# Edits to a minibinder against a single-stranded DNA-binding protein

The target was a single-stranded DNA-binding protein from Bacteroidota.

Target sequence: MEVNSRKKKNMKTNHVLLIGYVGKELEIKETENSCKRVSIRMATHYLQKNEIGEKKFNTVWHDIVAWNEKAEYAERSFVKGSKIMVDGSIEYRKYLDRSGHTRYIVQIKAHSLINLDR

Starting binder sequence: GVELRMDAEYDPDIGELRAVLTLRDLNNGKTYEPEVILRGYPRGDSLKELDSLALIVVMPEDEESMSDEVLEKVEEIKRKMFEEVLELVLQ

Here is the predicted structure of the unmutated complex.
Amino acid sequence: MEVNSRKKKNMKTNHVLLIGYVGKELEIKETENSCKRVSIRMATHYLQKNEIGEKKFNTVWHDIVAWNEKAEYAERSFVKGSKIMVDGSIEYRKYLDRSGHTRYIVQIKAHSLINLDR
Amino acid sequence: GVELRMDAEYDPDIGELRAVLTLRDLNNGKTYEPEVILRGYPRGDSLKELDSLALIVVMPEDEESMSDEVLEKVEEIKRKMFEEVLELVLQ
């Protein structure tokens, strides 16, 4: 029974709503149980002021992960350059790289996805 | 019920809104203060032409102590903000 261990996923959940652009072709995976996963690399932009008042343009890249029905929607609807909206939650994951060092990645698990170009 | 107050500051030079939402659970008197950050980038030189947007809702450390009633209110607020942002982008 795997269900109970999944209930404790995030003790503190940060929610994001993003509007921006798909930066490259989607990465699509299917498991043997027809569970589909899509990875979306998405850009957003904003202006920031430093302590002396200078404005700087910033681009932030987001790694979006969508599952199953949301993955299928993304696969048929999103291409590089698509303007999209993503509603999701931030997840922190860790893994060992090939050198044996612990690495941390930040991903956004999509709860809702919308193509704004169509 | 749940009592809601919002304290917000807007920086027009960079198009950034920062807000603290104070939600008070009227059944037990507990208060929760999620934070909201809204940032946008205009297309071209106009701040009225949004190219991209980020709305970030930072949940408080004690999120897990929220009752179902408070959680439902938070979800309602997030949904309304989502709808307002969509209307802004589609203008």
């Amino acid at each position: 029974m795997e269900v109970n261990s999944r209930k404790k996923k995030n003790m503190k959940t940060n929610h994001v709503l993003l509007i921006g652009y798909v930066g490259k072709e989607l990465e699509i995976k299917e498991t043997e149980n027809s569970c589909k996963r899509v990875s979306i690399r998405m850009a957003t932009h904003y202006l920031q002021k430093n302590e002396i008042g200078e404005k700087k343009f910033n681009t932030v890249w987001h790694d979006i992960v969508a599952w199953n029905e949301k993955a299928e929607y993304a696969e048929r609807s999103f291409v590089k350059g698509s303007k999209i909206m993503v509603d999701g939650s931030i997840e922190y994951r860790k893994y060992l790289d090939r050198s044996g060092h612990t690495r941390y990645i930040v991903q956004i698990k999509a709860h809702s996805l919308i193509n704004l170009d169509r | 019920g749940v009592e809601l107050r919002m304290d917000a500051e807007y920086d027009p030079d960079i198009g950034e809104l920062r807000a603290v939402l104070t939600l008070r659970d009227l059944n037990n008197g507990k208060t929760y203060e999620p934070e909201v950050i809204l940032r946008g980038y205009p297309r071209g030189d106009s701040l009225k032409e949004l190219d991209s947007l980020a709305l970030i809702v930072v949940m408080p450390e004690d999120e897990e102590s929220m009752s179902d009633e408070v959680l439902e209110k938070v979800e309602e607020i997030k949904r309304k903000m989502f709808e307002e942002v969509l209307e802004l982008v589609l203008q």

Every structure and outcome here came from computational prediction, and none was measured in a laboratory.

1. Phenylalanine in place of the binder's Leu55 made little difference to predicted binding. Both residues formed a backbone hydrogen bond with target Leu17 and packed against it, so the larger ring found no new partner from this position in the binder's fifth strand. The starting design was retained.

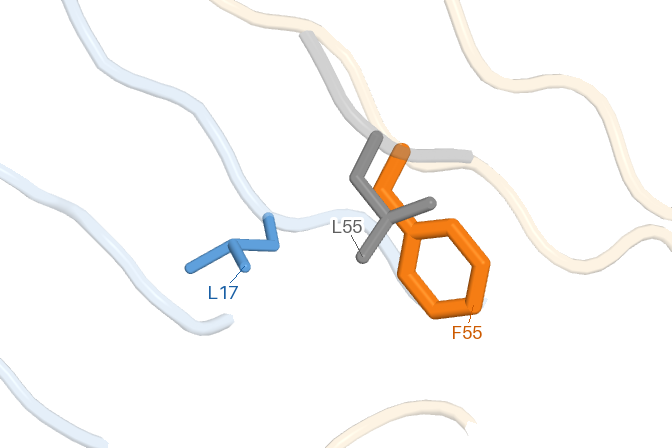
Phenylalanine (orange) in place of Leu55 (gray), beside target Leu17 (blue). In every panel, a dashed line is a polar contact in that particular model; the description keeps to bonds found in a majority of the models.

2. Valine in place of Ala54 was predicted to strengthen binding. Alanine, also in the fifth strand, had only grazed target Leu17 and Leu18, whereas valine packed against target Leu18 and Thr44. Its branched side chain suits a strand and probably filled spare room. Although some contacts with target Lys49 were lost elsewhere, the edit was carried forward.

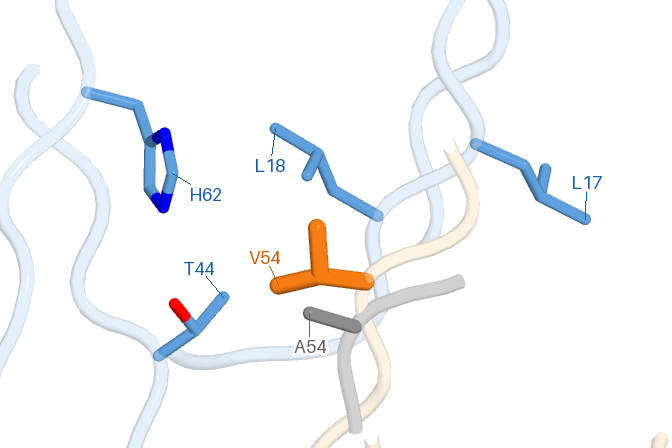
Valine in place of Ala54, with target Leu17, Leu18, Thr44 and His62.

3. The mutant with serine in place of Asp51, phenylalanine in place of Leu53, asparagine in place of Glu63 and glutamine in place of Leu90 was modelled as a far poorer binder than the best design so far. It could not be placed reliably on the target and was discarded. Asp51 had hydrogen-bonded to target Tyr21 and Leu53 had paired with target Ile19, while the other two made only glancing contact, so the strand edits were the likelier causes.

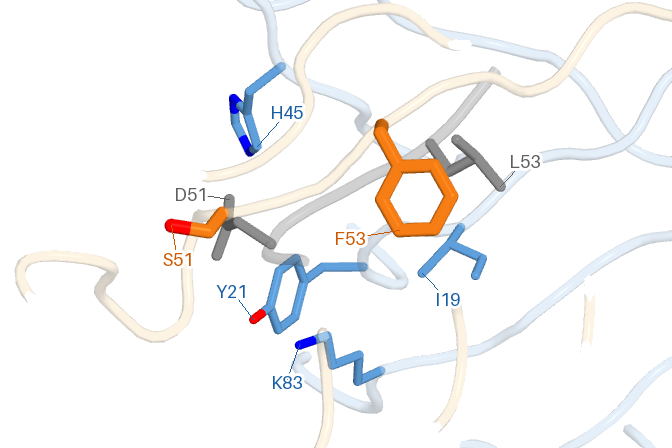
Phenylalanine in place of Leu53 and serine in place of Asp51, near target Ile19 and Tyr21.

4. With lysine in place of Arg39 and arginine in place of Ser52, predicted binding fell steeply. Arg39 had rested on target Tyr46, and Ser52 had fitted against target Thr44 while hydrogen-bonding to the backbone of target His45. Arginine may have been too long for the serine's site, but no dependable complex emerged to show this. Neither edit was kept.

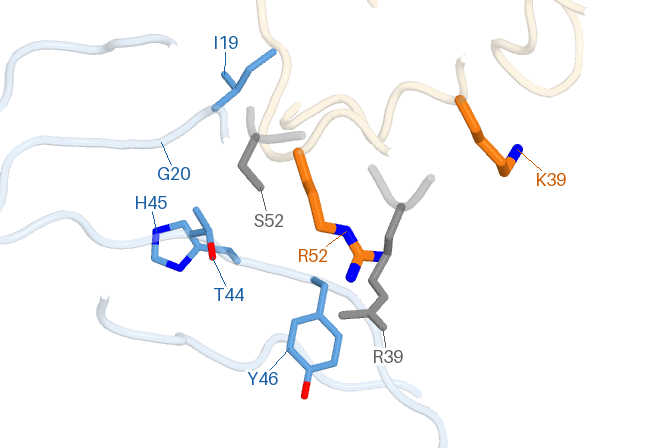
Arginine in place of Ser52 and lysine in place of Arg39, near target Thr44, His45 and Tyr46.

5. Valine in place of Ile56 made the binder neither better nor worse in the prediction. The shorter side chain still reached target Val16, and the loss of packing by binder Met59 on target Thr13 and binder Phe82 on target Val16 carried no evident cost. Isoleucine stayed.

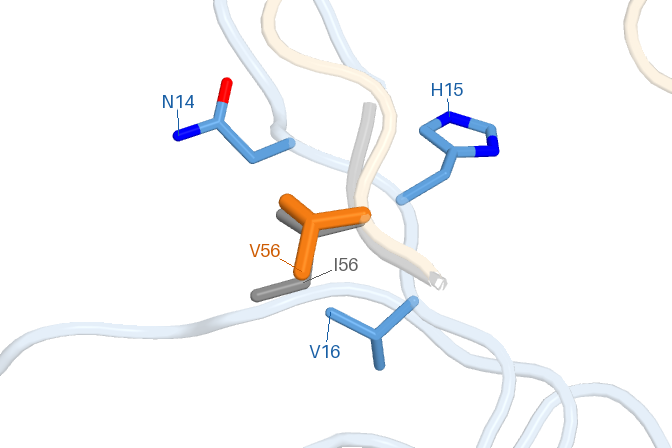
Valine in place of Ile56, with target Asn14, His15 and Val16.

6. Asparagine in place of Arg39, leucine in place of Tyr41, valine in place of Ile56 and leucine in place of Glu63 were together expected to leave binding about unchanged. Asn39 and Val56 kept their predecessors' partners, Leu41 added target His45, and Leu63 lay against target Lys12. Contacts with target Lys49 and Lys55 appeared, while the packing lost in mutant 5 disappeared again. Gains and losses may have cancelled, and the set was not adopted.

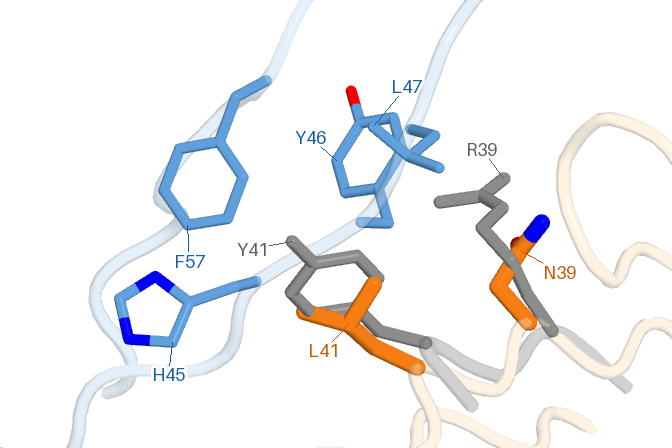
Leucine in place of Tyr41 and asparagine in place of Arg39, with target His45, Tyr46, Leu47 and Phe57.

7. The mutant with leucine in place of Tyr41, isoleucine in place of Val57, glutamine in place of Val58 and histidine in place of Phe82 behaved as an improved binder in the prediction. Leu41, in the fourth strand, reached target His45 as well as Leu47 and Phe57. Ile57 kept the backbone hydrogen bond to target His15 and added packing there. Gln58 only brushed the target, and His82, in the helix, made looser contact than phenylalanine had. Better nonpolar fit on the strands was a plausible explanation, although no edit was isolated. All four were carried forward.

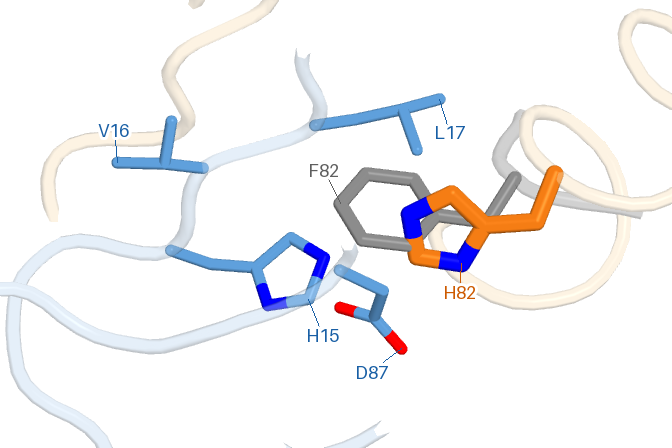
Histidine in place of Phe82, with target His15, Val16, Leu17 and Asp87.

8. With glutamate in place of Asp13, isoleucine in place of Leu50, threonine in place of Ile57 and arginine in place of Gln58, computed binding went down. Glu13 exchanged a backbone hydrogen bond with target Lys49 for packing and a salt bridge, while Ile50 and Arg58 changed little. The smaller, more polar Thr57 no longer packed against target His15, and binder Leu41 lost target His45 and Leu47. The lost packing may have outweighed the new charge pairing. The edits were dropped.

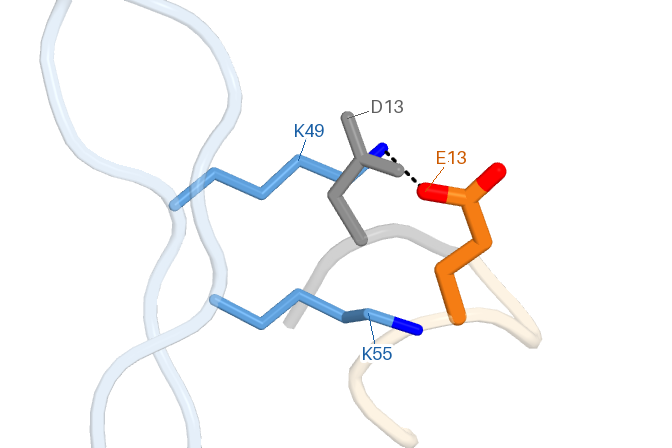
Glutamate in place of Asp13, near target Lys49 and Lys55, with the old binder laid onto the new pose.

9. Tyrosine in place of Leu41, arginine in place of Ile57, asparagine in place of Gln58 and alanine in place of Leu71 made predicted binding much worse. No reliable complex was obtained, and the mutant was set aside. Gln58 and Leu71 had made little or no contact, so suspicion fell on the two packing positions, especially on placing a long, charged arginine where isoleucine had met target His15.

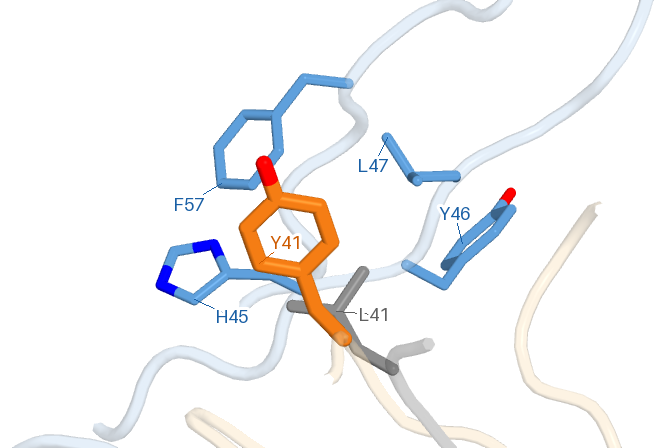
Tyrosine in place of Leu41, with target His45, Leu47 and Phe57.

10. Asparagine in place of Asp13, histidine in place of Leu53, arginine in place of Leu55 and tyrosine in place of Leu90 were predicted to weaken binding greatly. The binder's position became uncertain, and none was kept. Leu53 and Leu55 had joined target Ile19 and Leu17 through both backbone hydrogen bonds and side-chain packing. Polar replacements probably suited that hydrophobic surface poorly, though the other edits could have contributed.

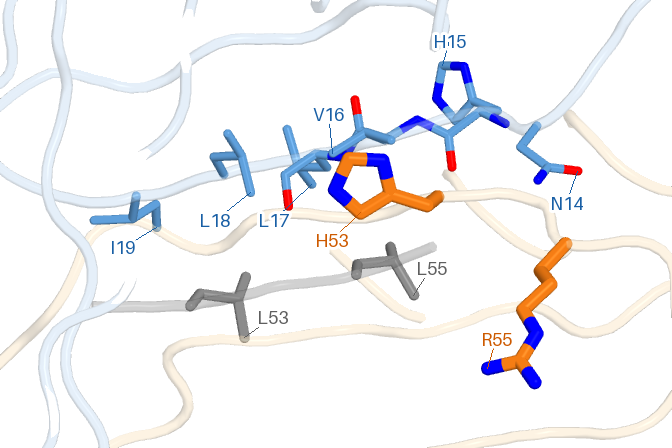
Histidine in place of Leu53 and arginine in place of Leu55, laid onto the earlier design's pose near target Leu17 and Ile19.

11. The mutant with aspartate in place of Glu64, glutamate in place of Met66, threonine in place of His82 and phenylalanine in place of Leu86 was modelled as a severely compromised binder. The two loop positions had no stable target contact before or after. In the helix, Thr82 gained a hydrogen bond to target His15 and Phe86 reached target Ile114, while binder Val85 lost target Met85. These modest shifts did not explain so large a decline. The edits were discarded.

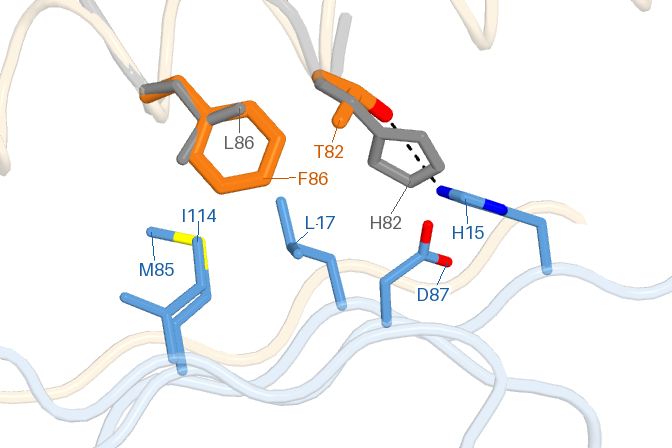
Threonine in place of His82 and phenylalanine in place of Leu86, with target His15, Met85 and Ile114.

12. With aspartate in place of Glu49, leucine in place of both Glu63 and His82, and aspartate in place of Glu83, predicted binding decreased. The leucines settled against target Lys12 and Leu17 respectively, and neither aspartate engaged the target. As in mutant 11, binder Val85 lost target Met85 when His82 was replaced, but the contacts gave no clear cause. The best design so far stood.

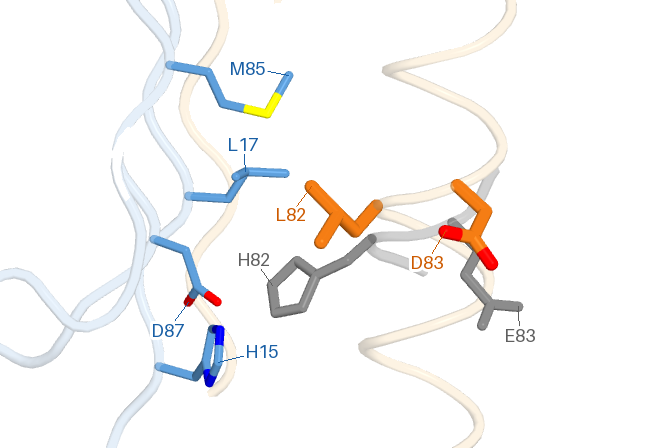
Leucine in place of His82 and aspartate in place of Glu83, near target Leu17, Met85 and Asp87.

13. Serine in place of Met59 and aspartate in place of Glu63 made modelled binding far worse. Methionine had lain against target Thr13 from the loop after the fifth strand, whereas serine made no lasting contact. Asp63 did pack against target Lys12. Removing the long nonpolar side chain may have loosened the loop, although the edits were not tested apart. Both were dropped.

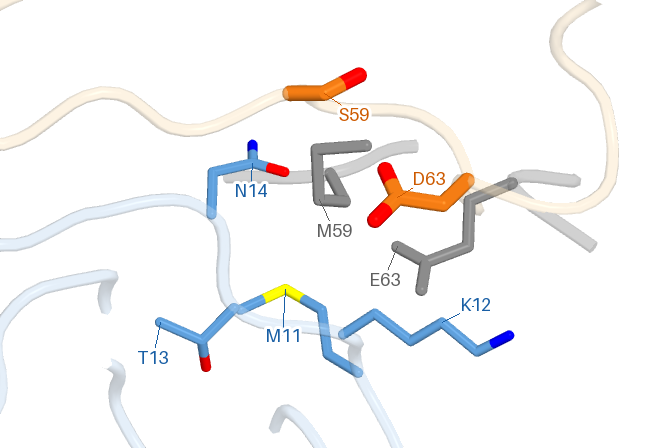
Aspartate in place of Glu63 and serine in place of Met59, with target Lys12, Thr13 and Asn14.

14. Asparagine in place of Arg39 and isoleucine in place of Gly40 were expected to strengthen binding. Asn39 kept the contact with target Tyr46, and Ile40, like glycine, had no steady partner. Elsewhere, binder Asp11 and Asp13 formed salt bridges with target Lys49, though such bridges had also appeared in poorer mutants. Isoleucine favors strand geometry much more than glycine does, so the benefit may have come indirectly from a steadier fourth strand. Both edits were carried forward.

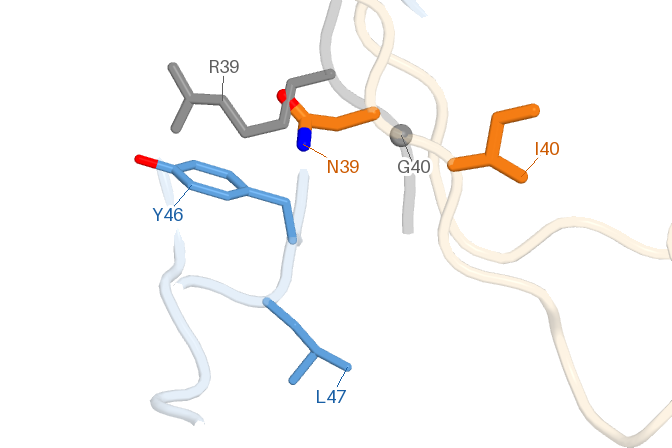
Asparagine in place of Arg39 and isoleucine in place of Gly40, with target Tyr46 and Leu47.

15. The mutant with tyrosine in place of Ile37, aspartate in place of Glu49, isoleucine in place of Glu61 and asparagine in place of Glu63 emerged as a better predicted binder. Asp49 formed a new salt bridge with target Lys83, and Asn63 packed against target Lys12 while keeping a hydrogen bond to its backbone. Binder Glu64 and Asp68 gained salt bridges to target Lys12 and Lys8, whereas Tyr37 and Ile61 made no steady contact. Closer pairing with the lysines probably helped. However, Asp49 and Asn63 had each appeared in a poorer mutant, so the credit belonged to the combination, which became the best design so far.

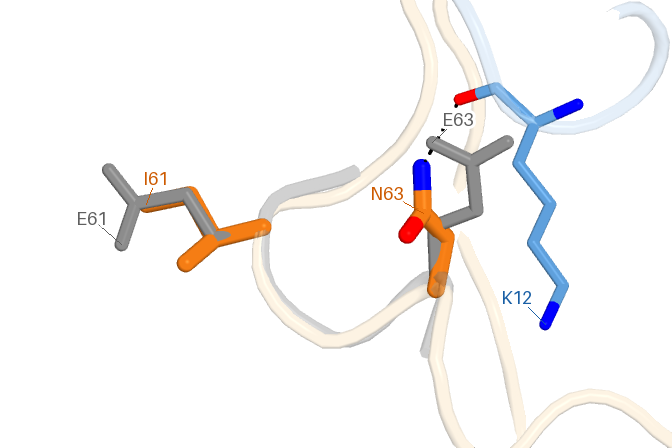
Asparagine in place of Glu63 and isoleucine in place of Glu61, with target Lys12 and the old binder laid onto the new pose.

16. With histidine in place of Leu50, computed binding dropped sharply. This loop residue kept its backbone hydrogen bond to target Lys83 and even gained packing against target Ile19. However, binder Asp49 lost its salt bridge to that lysine, and binder Asp51 and Ser52 each lost a contact with target His45. The ring apparently disturbed its neighbors, and leucine was retained.

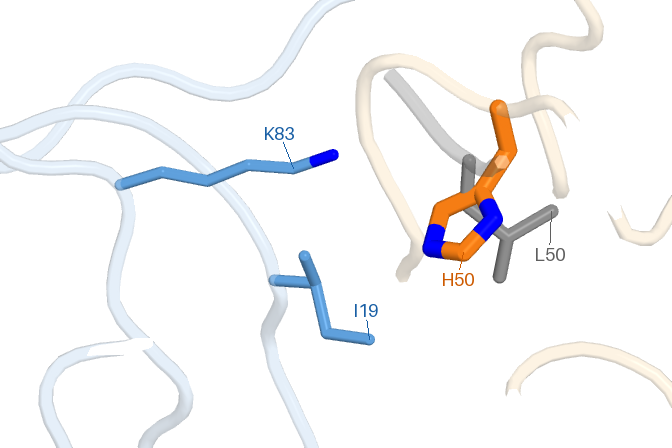
Histidine in place of Leu50, with target Ile19 and Lys83.

17. Glutamate in place of Asp11, arginine in place of Leu53, glutamine in place of Leu55 and tyrosine in place of Glu75 made predicted binding much worse. No trustworthy arrangement of the two proteins was found. As in mutant 10, polar residues had replaced the leucines covering target Leu17 and Ile19, which suggested a shared cause. Changes to Asp11's salt bridge with target Lys49 or Glu75's contact with target Met11 could also have mattered. None of the edits was kept.

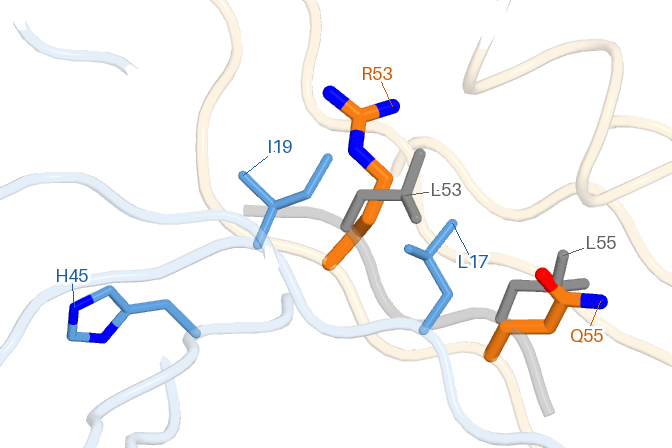
Arginine in place of Leu53 and glutamine in place of Leu55, with target Leu17, Ile19 and His45.

The best design overall was mutant 15, which also carried the edits of mutants 2, 7 and 14. It was predicted to bind far better than the starting design, with a confidently modelled interface.

Final binder sequence: GVELRMDAEYDPDIGELRAVLTLRDLNNGKTYEPEVYLNILPRGDSLKDLDSLVLIIQMPIDNESMSDEVLEKVEEIKRKMHEEVLELVLQ

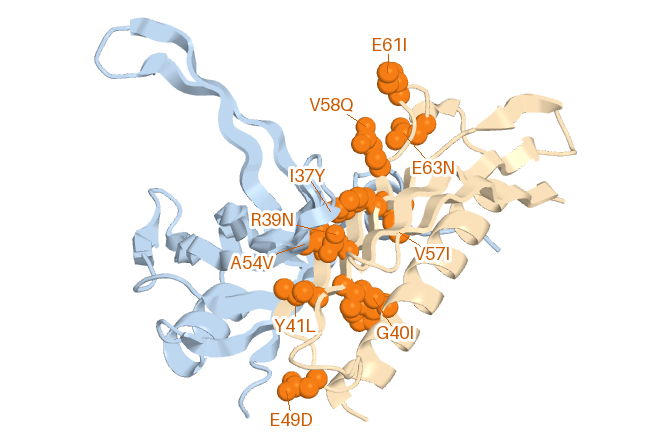
The final complex, with the target in pale blue, the binder in pale orange and side chains that differ from the start as orange spheres.

The predictions favored a binder whose fifth strand paired its backbone with target His15, Leu17 and Ile19 and offered nonpolar side chains: leucine at 53, valine at 54, leucine or phenylalanine at 55, isoleucine or valine at 56, and isoleucine at 57. Small polar residues at binder positions 51 and 52 supplied hydrogen bonds to target Tyr21 and His45. Around this core, binder Leu41 met target Leu47 and Phe57, while His82, Val85, Leu86 and Val89 of the binder's helix covered target Leu17, Ile19 and Met85. At the rim, acidic residues at binder positions 11, 13, 49, 64 and 68 paired with target lysines.

The clearest thing to avoid was histidine at binder position 50. On the less direct evidence of combined edits, the predictions also disfavored polar or charged residues at 53, 55 and 57, a long side chain at 52, and the loss of Met59. An added contact was not enough to earn a better prediction, and the favored designs built on the paired strand while keeping its nonpolar side chains.